Client: The target is a topoisomerase C-terminal repeat-containing protein from Trichlorobacter lovleyi.

Target sequence: MSLKCPCCKEGQIEVREKNFFCENYVPEGGTEECNFILWRSDLEKFGRAKLTEEEAIKLIRGEQIELKGLKSKAGNKFDCRGELAEMVGLDEKKRWQVKFVFETERRVLGE

Starting nanobody, numbered sequentially: EVQLVESGGGVVQPGGSLRLSCVASRIIVSDYYIAWYRQTPGNQRDWLATIGRGGKIKYADSVKGRFTVSRDNAKNTVYLQMNSLRPEDTALYYCRDIEDDYWGQGTLVTVSS

Predicted starting complex, target first:
């Protein structure tokens, strides 16, 4: 399957057992190099099964996926949508991950 | 468990050449993206080159024209040929299986007069 990299916009995505990465991926290569890798295990710390190929394709195309039954560190369940984003971690390194998207409650009726 | 073992490091004069080897186990190097990095004390590892599935090779600008990556599939080995070596090439050189994030132990290259 041909899937264009969301980071460099040119490379093909390799589908591997543990991850999806751009053929141009250079980990720790500086700001000029493509850093796209998405781990199938990205959401496991939230109690979620590994990303399927179908889910990764939607994410890479810029679509959202449904995420149900996630667990916080305190063990509380929550639901949200997920989208692919380049995020800055606590170590200040940029990584591509599933970013949680929560619906903002709006009270347009009953005002 | 992937194992990568680098060898071929040593002491060489400026302008000299060395060939490093990266022997892999439990993976077939022709199906993987194998990269070379180097590290000086107190610094992060710097990417040098990658050889990918299908033999496509990419180099960092800092080593283009001086370093050449090649592969011998029969020996399951990736090579780094280093020519026109300079004192700033002194470093611990690593190979890396980038998709599984495994590193070799490194081989030391010292370039000094």
């Amino acid at each position: 399957m041909s899937l264009k990299c969301p980071c460099c916009k040119e490379g093909q995505i390799e589908v591997r057992e543990k991850n999806f990465f751009c053929e141009n991926y250079v980990p720790e290569g500086g700001t000029e190099e493509c850093n796209f890798i998405l781990w199938r295990s990205d959401l496991e710390k939230f109690g979620r099964a590994k990303l399927t190929e179908e889910e990764a394709i939607k994410l890479i195309r810029g679509e959202q996926i449904e995420l149900k039954g996630l667990k916080s560190k305190a063990g509380n369940k929550f639901d949200c949508r997920g989208e692919l984003a380049e995020m800055v971690g606590l170590d200040e390194k940029k990584r591509w991950q599933v970013k949680f998207v929560f619906e903002t409650e709006r009270r347009v009726l009953g005002e | 468990e992937v194992q990568l073992v680098e060898s071929g490091g040593g002491v060489v004069q400026p302008g000299g050449s060395l060939r490093l080897s990266c022997v892999a186990s439990r993976i077939i190097v022709s199906d993987y993206y194998i990269a070379w990095y180097r590290q000086t004390p107190g610094n992060q590892r710097d990417w040098l080159a990658t050889i990918g599935r299908g033999g496509k090779i990419k180099y960092a600008d800092s080593v283009k024209g001086r370093f050449t990556v090649s592969r011998d599939n029969a020996k399951n080995t990736v090579y780094l040929q280093m020519n026109s070596l300079r004192p700033e090439d002194t470093a611990l050189y690593y190979c890396r299986d980038i998709e599984d994030d495994y590193w070799g132990q490194g081989t030391l290259v010292t370039v000094s007069s």

Consultant: Every structure and effect here comes from computational prediction, and none has been confirmed by experiment.

Client: The first trial is D31R in the binder's CDR1. What happens?

Consultant: D31 forms a salt bridge and a backbone hydrogen bond with target R16. With the substitution, predicted affinity falls, and no reliable binding mode emerges. Placing one positive charge beside another probably causes repulsion.

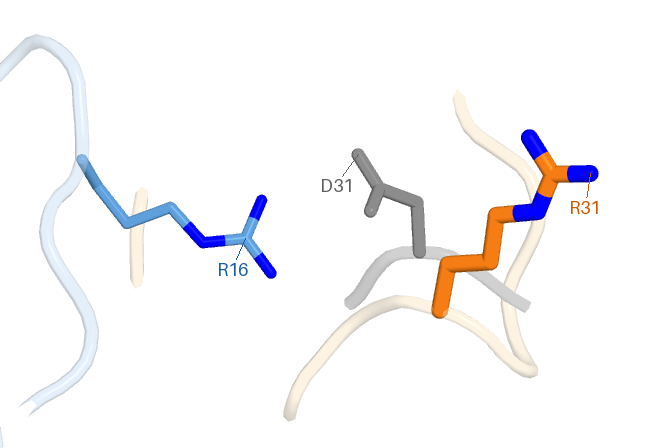
Binder D31R beside target R16, with the old side chain gray, the new one orange and target residues blue. Throughout, dashed lines are the polar contacts of just the one model drawn; the text counts only contacts that most of the models share.

Client: What about K56E in CDR2, where the lysine only grazes target E23 and N24?

Consultant: That brings a large predicted loss and leaves the docking uncertain. The new carboxylate likely repels E23, so even a light contact can be sensitive to charge.

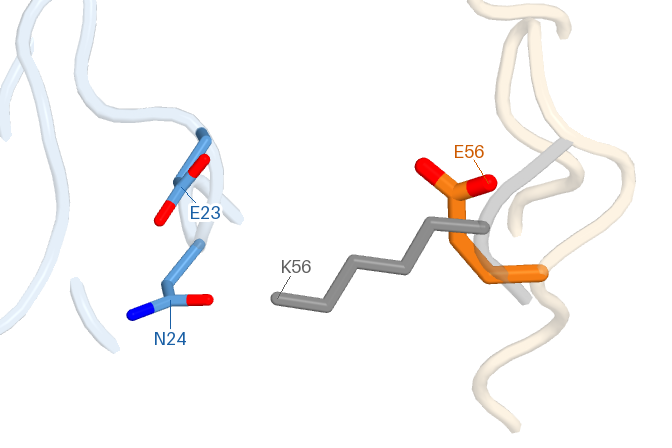
Binder K56E with target E23 and N24.

Client: Binder Y33, in CDR1, hydrogen bonds to target E14 and rests against E14, F21 and E23. How does Y33F fare?

Consultant: It underperforms badly in silico, with no dependable placement on the target. Phenylalanine lacks only the hydroxyl, which suggests that the bond to E14 matters greatly.

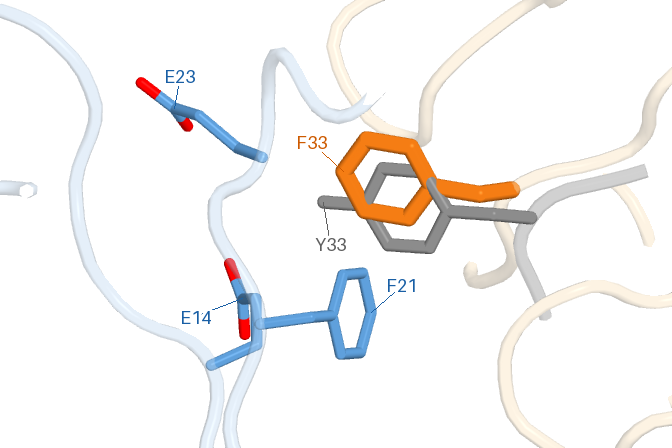
Binder Y33F with target E14, F21 and E23.

Client: And R53N? This CDR2 arginine makes a salt bridge with target E14, but also lies near the positive R16.

Consultant: It is predicted to be deleterious, and the complex becomes ill-defined. Asparagine gives up both charge and reach, and this trial cannot say whether either is responsible.

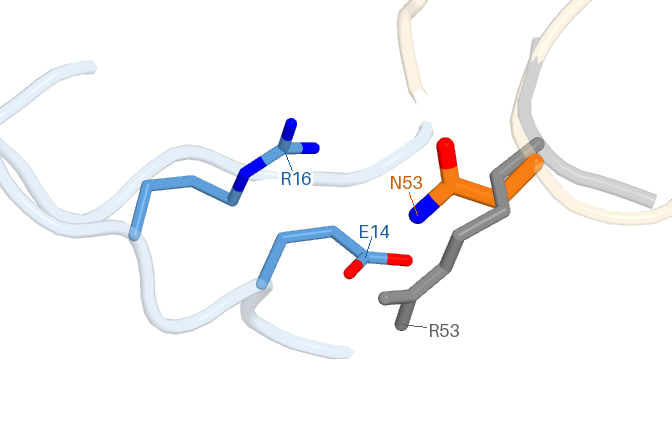
Binder R53N with target E14 and R16.

Client: Y33S returns to the tyrosine that touches target E14, F21 and E23. Is one hydroxyl as good as another?

Consultant: Predicted affinity falls steeply, and no convincing arrangement is found. Serine is probably too short to reach E14, and it has no ring to lay against F21.

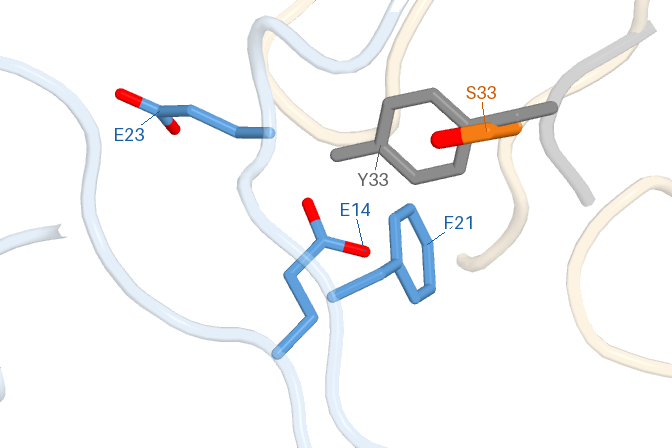
Binder Y33S with target E14, F21 and E23.

Client: Next is E99P in CDR3. The glutamate leans on target R16 and F21, with a salt bridge to R16 and a backbone hydrogen bond to N19.

Consultant: This is a predicted gain, and the variant becomes the incumbent. P99 nestles against target F21, Y25 and I37. The glutamate's polar links go, as does binder D31's salt bridge to R16. A compact nonpolar ring apparently suits this hydrophobic patch enough to compensate, and it may also stiffen the loop.

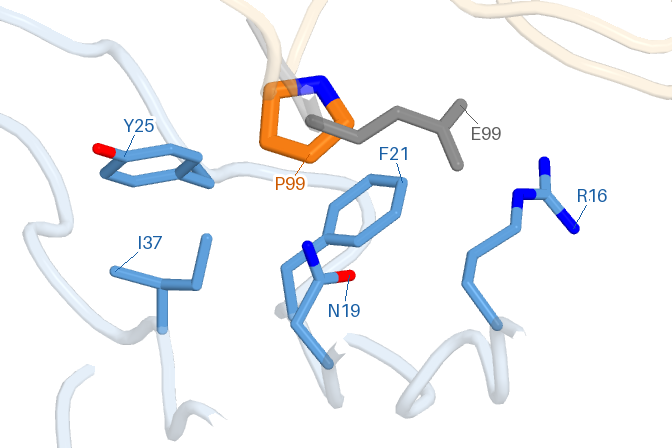
Binder E99P with target R16, N19, F21, Y25 and I37.

Client: On that background, what does K58L do? This CDR2 lysine originally paired with target E33, but now just brushes N24.

Consultant: It outperforms the incumbent in silico and is carried forward. L58 sits against target N24, while binder K56 trades a salt bridge with E23 for a hydrogen bond to N24. Leucine seems to fit more snugly than the flexible lysine, though the rearrangement at K56 may contribute.

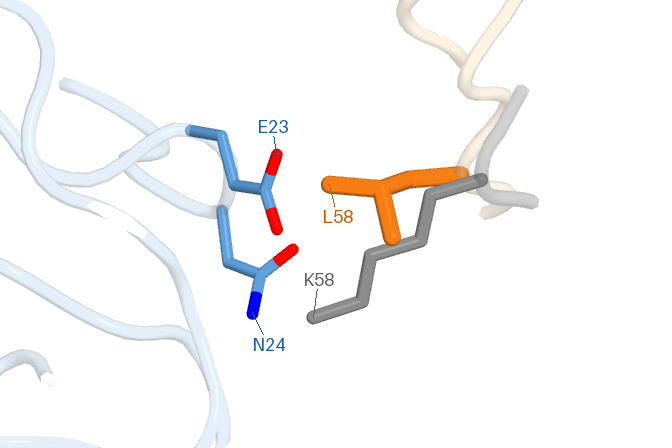
Binder K58L with target E23 and N24.

Client: I28D changes a CDR1 residue that has no lasting contact with the target. Does it matter?

Consultant: Predicted affinity rises, so D28 joins P99 and L58 in the incumbent. The aspartate makes no consistent contact either, leaving the gain unexplained by the interface.

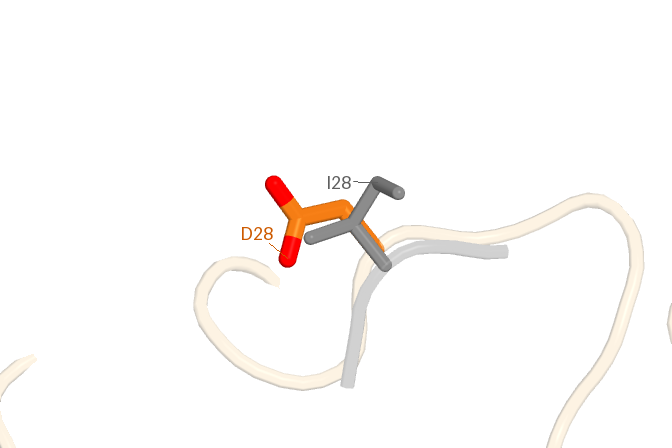
Binder I28D, with no target residue near enough to draw.

Client: How about L58H, replacing the leucine that lies against target N24?

Consultant: The result is a predicted loss. Histidine still touches N24, so the contacts offer little explanation. Its flat, polar ring may match the surface less well.

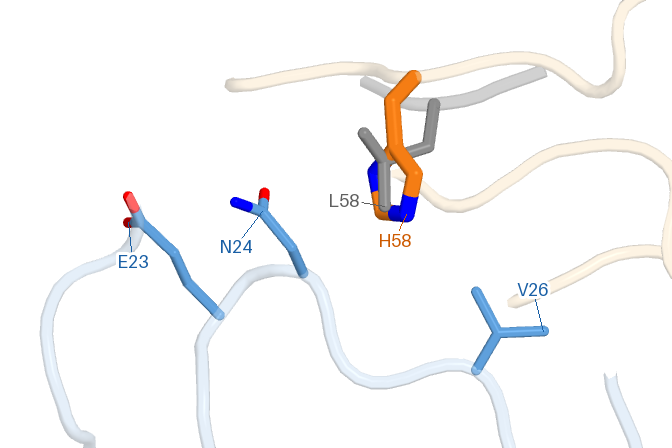
Binder L58H with target E23, N24 and V26.

Client: Binder P99 sits on target F21, Y25 and I37. What comes of P99D?

Consultant: It is predicted to be strongly deleterious. D99 forms a salt bridge with target R16 and keeps F21, but loses Y25 and I37. As with the original glutamate, pairing with R16 seems a poor exchange for covering the hydrophobic patch.

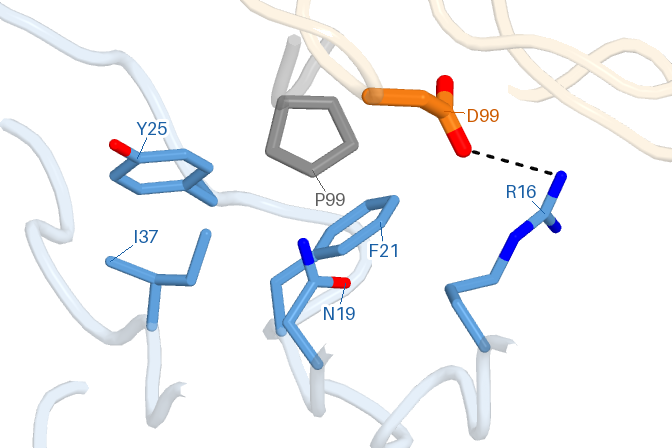
Binder P99D with target R16, N19, F21, Y25 and I37.

Client: What of K56R? The lysine now rests on target E23 and hydrogen bonds to N24.

Consultant: Predicted affinity is essentially unchanged, and K56 stays. Arginine preserves both contacts and adds a salt bridge with E23. Either positive residue appears to serve, perhaps because an exposed ion pair adds little in water.

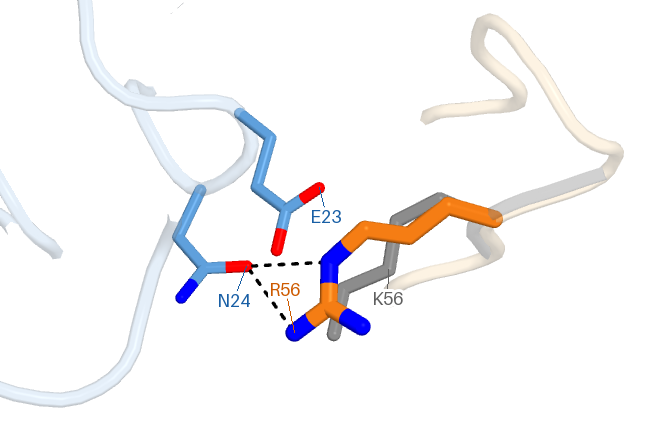
Binder K56R with target E23 and N24.

Client: In CDR3, I98 lies against target Y25 and P27. How does I98Q do?

Consultant: It falls far behind the incumbent in silico, and its position on the target is unresolved. Those two rings probably need a hydrophobic partner, which glutamine's polar amide cannot provide.

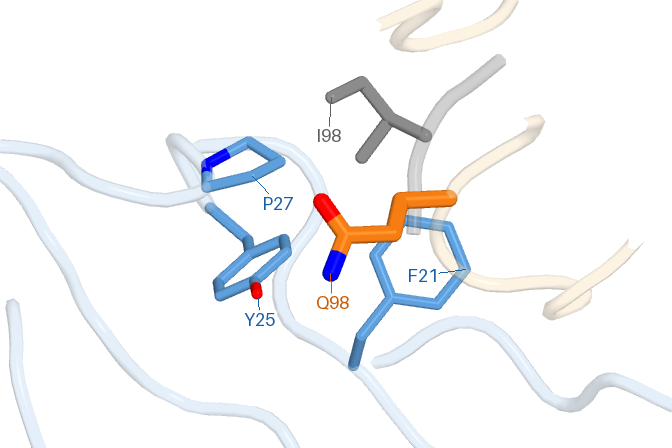
Binder I98Q with target F21, Y25 and P27.

Client: And Y32S, at a CDR1 tyrosine that only skims target R16?

Consultant: It is predicted to be neutral and is not kept. S32 has no persistent contact, and binder K56 loses its hydrogen bond to N24. Neither that bond nor this tyrosine ring looks essential.

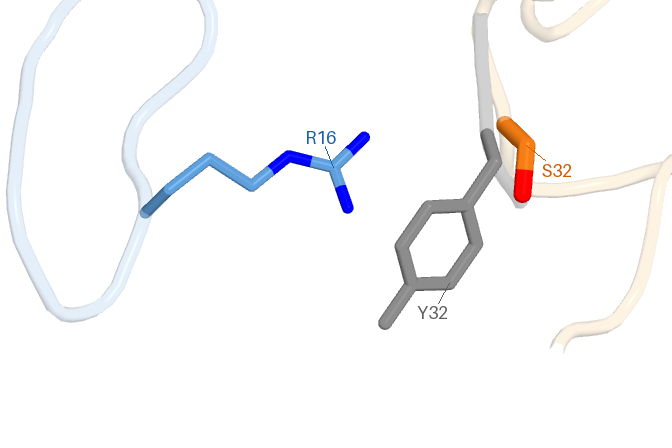
Binder Y32S with target R16.

Client: With Y33N, an amide replaces the tyrosine that bonds to target E14 and covers F21 and E23. What follows?

Consultant: A large predicted loss. N33 retains only the F21 contact, and binder D31 loses its backbone hydrogen bond to R16. Together with phenylalanine and serine, this implies that the site needs both the ring and the hydroxyl at its tip.

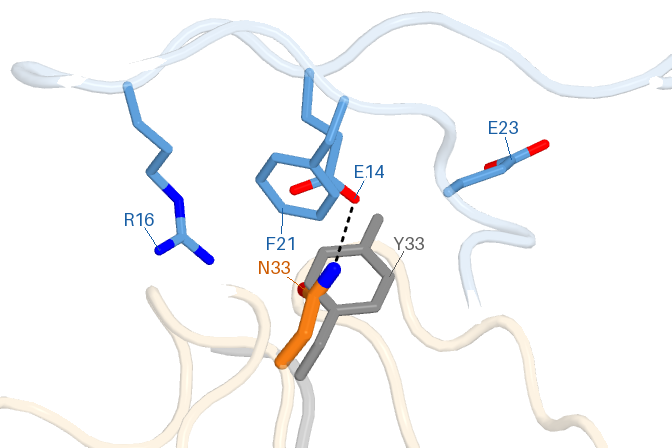
Binder Y33N with target E14, R16, F21 and E23.

Client: R53 still pairs with target E14 while sitting close to R16. What does R53L do?

Consultant: Predicted affinity holds about level, so R53 remains. Leucine hardly reaches E14 or R16. Elsewhere, binder I98 gains contact with target F21, and binder D101 approaches the similarly charged target E28. The salt bridge seems dispensable, possibly because losing it also relieves repulsion from R16.

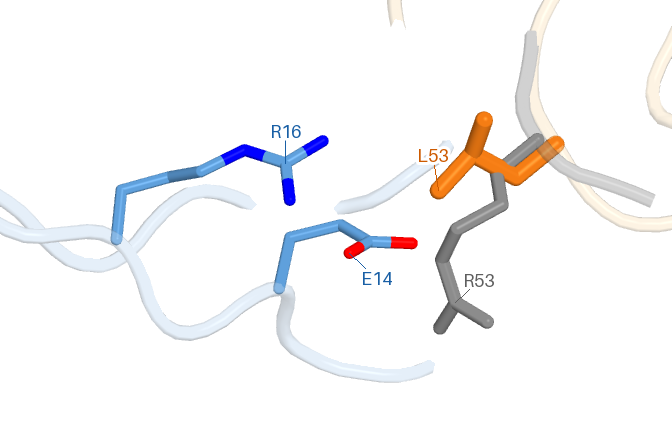
Binder R53L with target E14 and R16.

Client: Then R53F, putting an aromatic ring in place of that arginine between target E14 and R16?

Consultant: It performs on a par with the incumbent in silico and is not adopted. F53 makes only glancing contact with either residue. Larger side chains may be tolerated better than asparagine, but that trial used an earlier background and the contacts do not settle it.

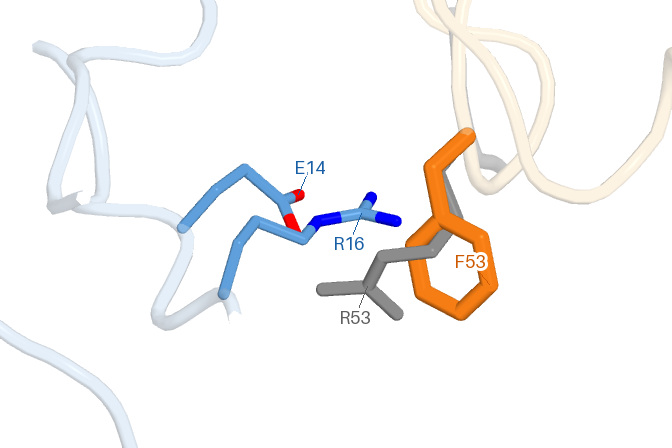
Binder R53F with target E14 and R16.

Client: What about L58F, enlarging the side chain that meets target N24?

Consultant: Predicted affinity falls sharply, even though F58 touches both N24 and V26. Extra contact need not mean a better fit, and the rigid ring may be awkward to accommodate.

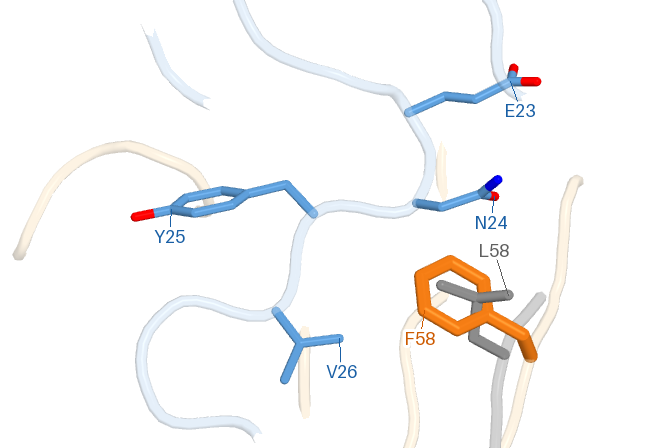
Binder L58F with target E23, N24, Y25 and V26.

Client: P99F swaps the proline on target F21, Y25 and I37 for an aromatic residue. How does it fare?

Consultant: It underperforms by a wide margin in silico, without a trustworthy bound structure. Hydrophobicity alone appears insufficient, so proline's small size or its backbone constraint probably matters too.

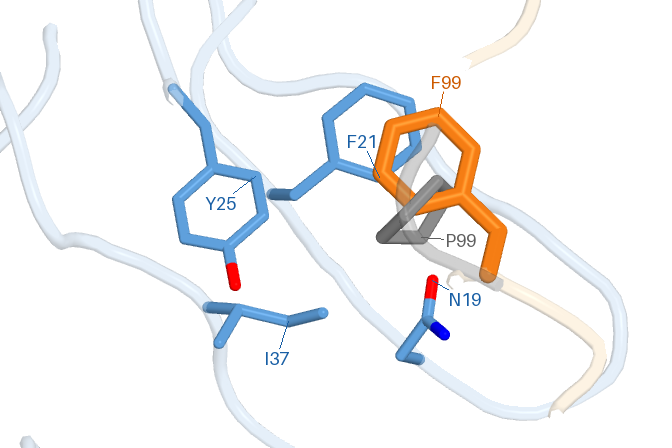
Binder P99F with target N19, F21, Y25 and I37.

Client: And L58V, shortening the leucine that rests on target N24?

Consultant: The predicted loss is large. V58 leaves N24 and merely grazes target E33, while binder K56 no longer lies against E23. Valine seems too short, and the other variants here also point to a preference for leucine's shape.

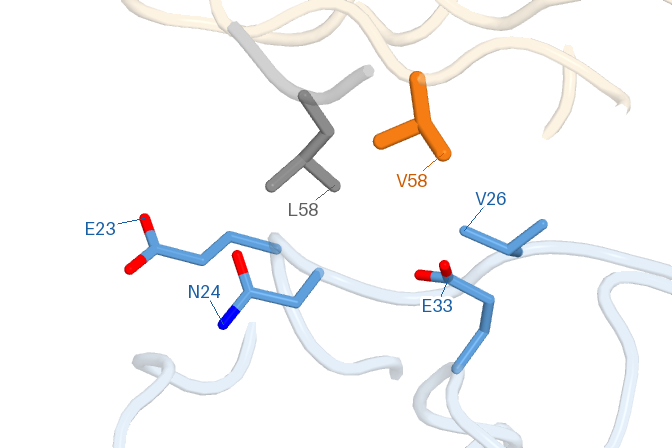
Binder L58V with target E23, N24, V26 and E33.

Client: Which design is best overall?

Consultant: The one carrying I28D/K58L/E99P. It far outperforms the starting nanobody in silico, although its predicted interface is only moderately confident.

Its sequence is: EVQLVESGGGVVQPGGSLRLSCVASRIDVSDYYIAWYRQTPGNQRDWLATIGRGGKILYADSVKGRFTVSRDNAKNTVYLQMNSLRPEDTALYYCRDIPDDYWGQGTLVTVSS

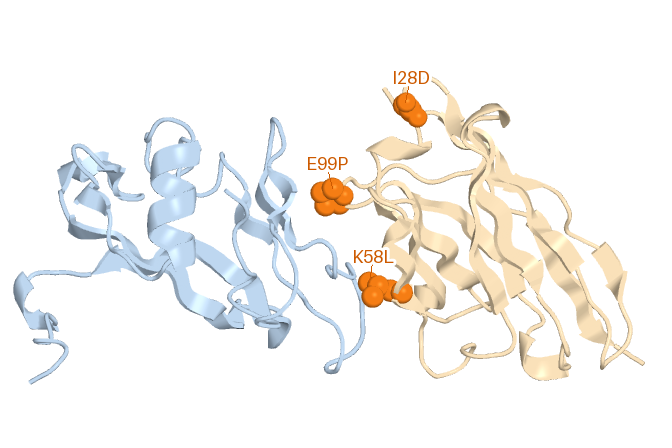
The final complex, with the target pale blue, the binder pale orange and side chains that differ from the start as orange spheres.

Client: So what does this target want from a binder?

Consultant: The predictions favor a close fit to the hydrophobic surface formed by target F21, Y25, P27 and I37, supplied by a nonpolar isoleucine at binder position 98 and a compact proline at 99. They also favor tyrosine at binder position 33, with its ring against target F21 and its hydroxyl reaching E14. Beside target E23 and N24, they prefer lysine or arginine at 56 and leucine at 58.

Binder Y37 and R96 contact target P27, and binder W47 lies against target V26 and E33, but their importance is untested. On the binder, position 32 tolerates serine, 53 accepts arginine, leucine or phenylalanine, and aspartate is favored at 28 for reasons the contacts do not reveal.

The predictions argue against a positive charge at binder 31 near target R16, a negative one at 56 near target E23, asparagine at 53 and glutamine at 98. They also discourage acidic or bulky residues at 99, rings or a shorter side chain at 58, and giving up either the ring or the hydroxyl of binder Y33.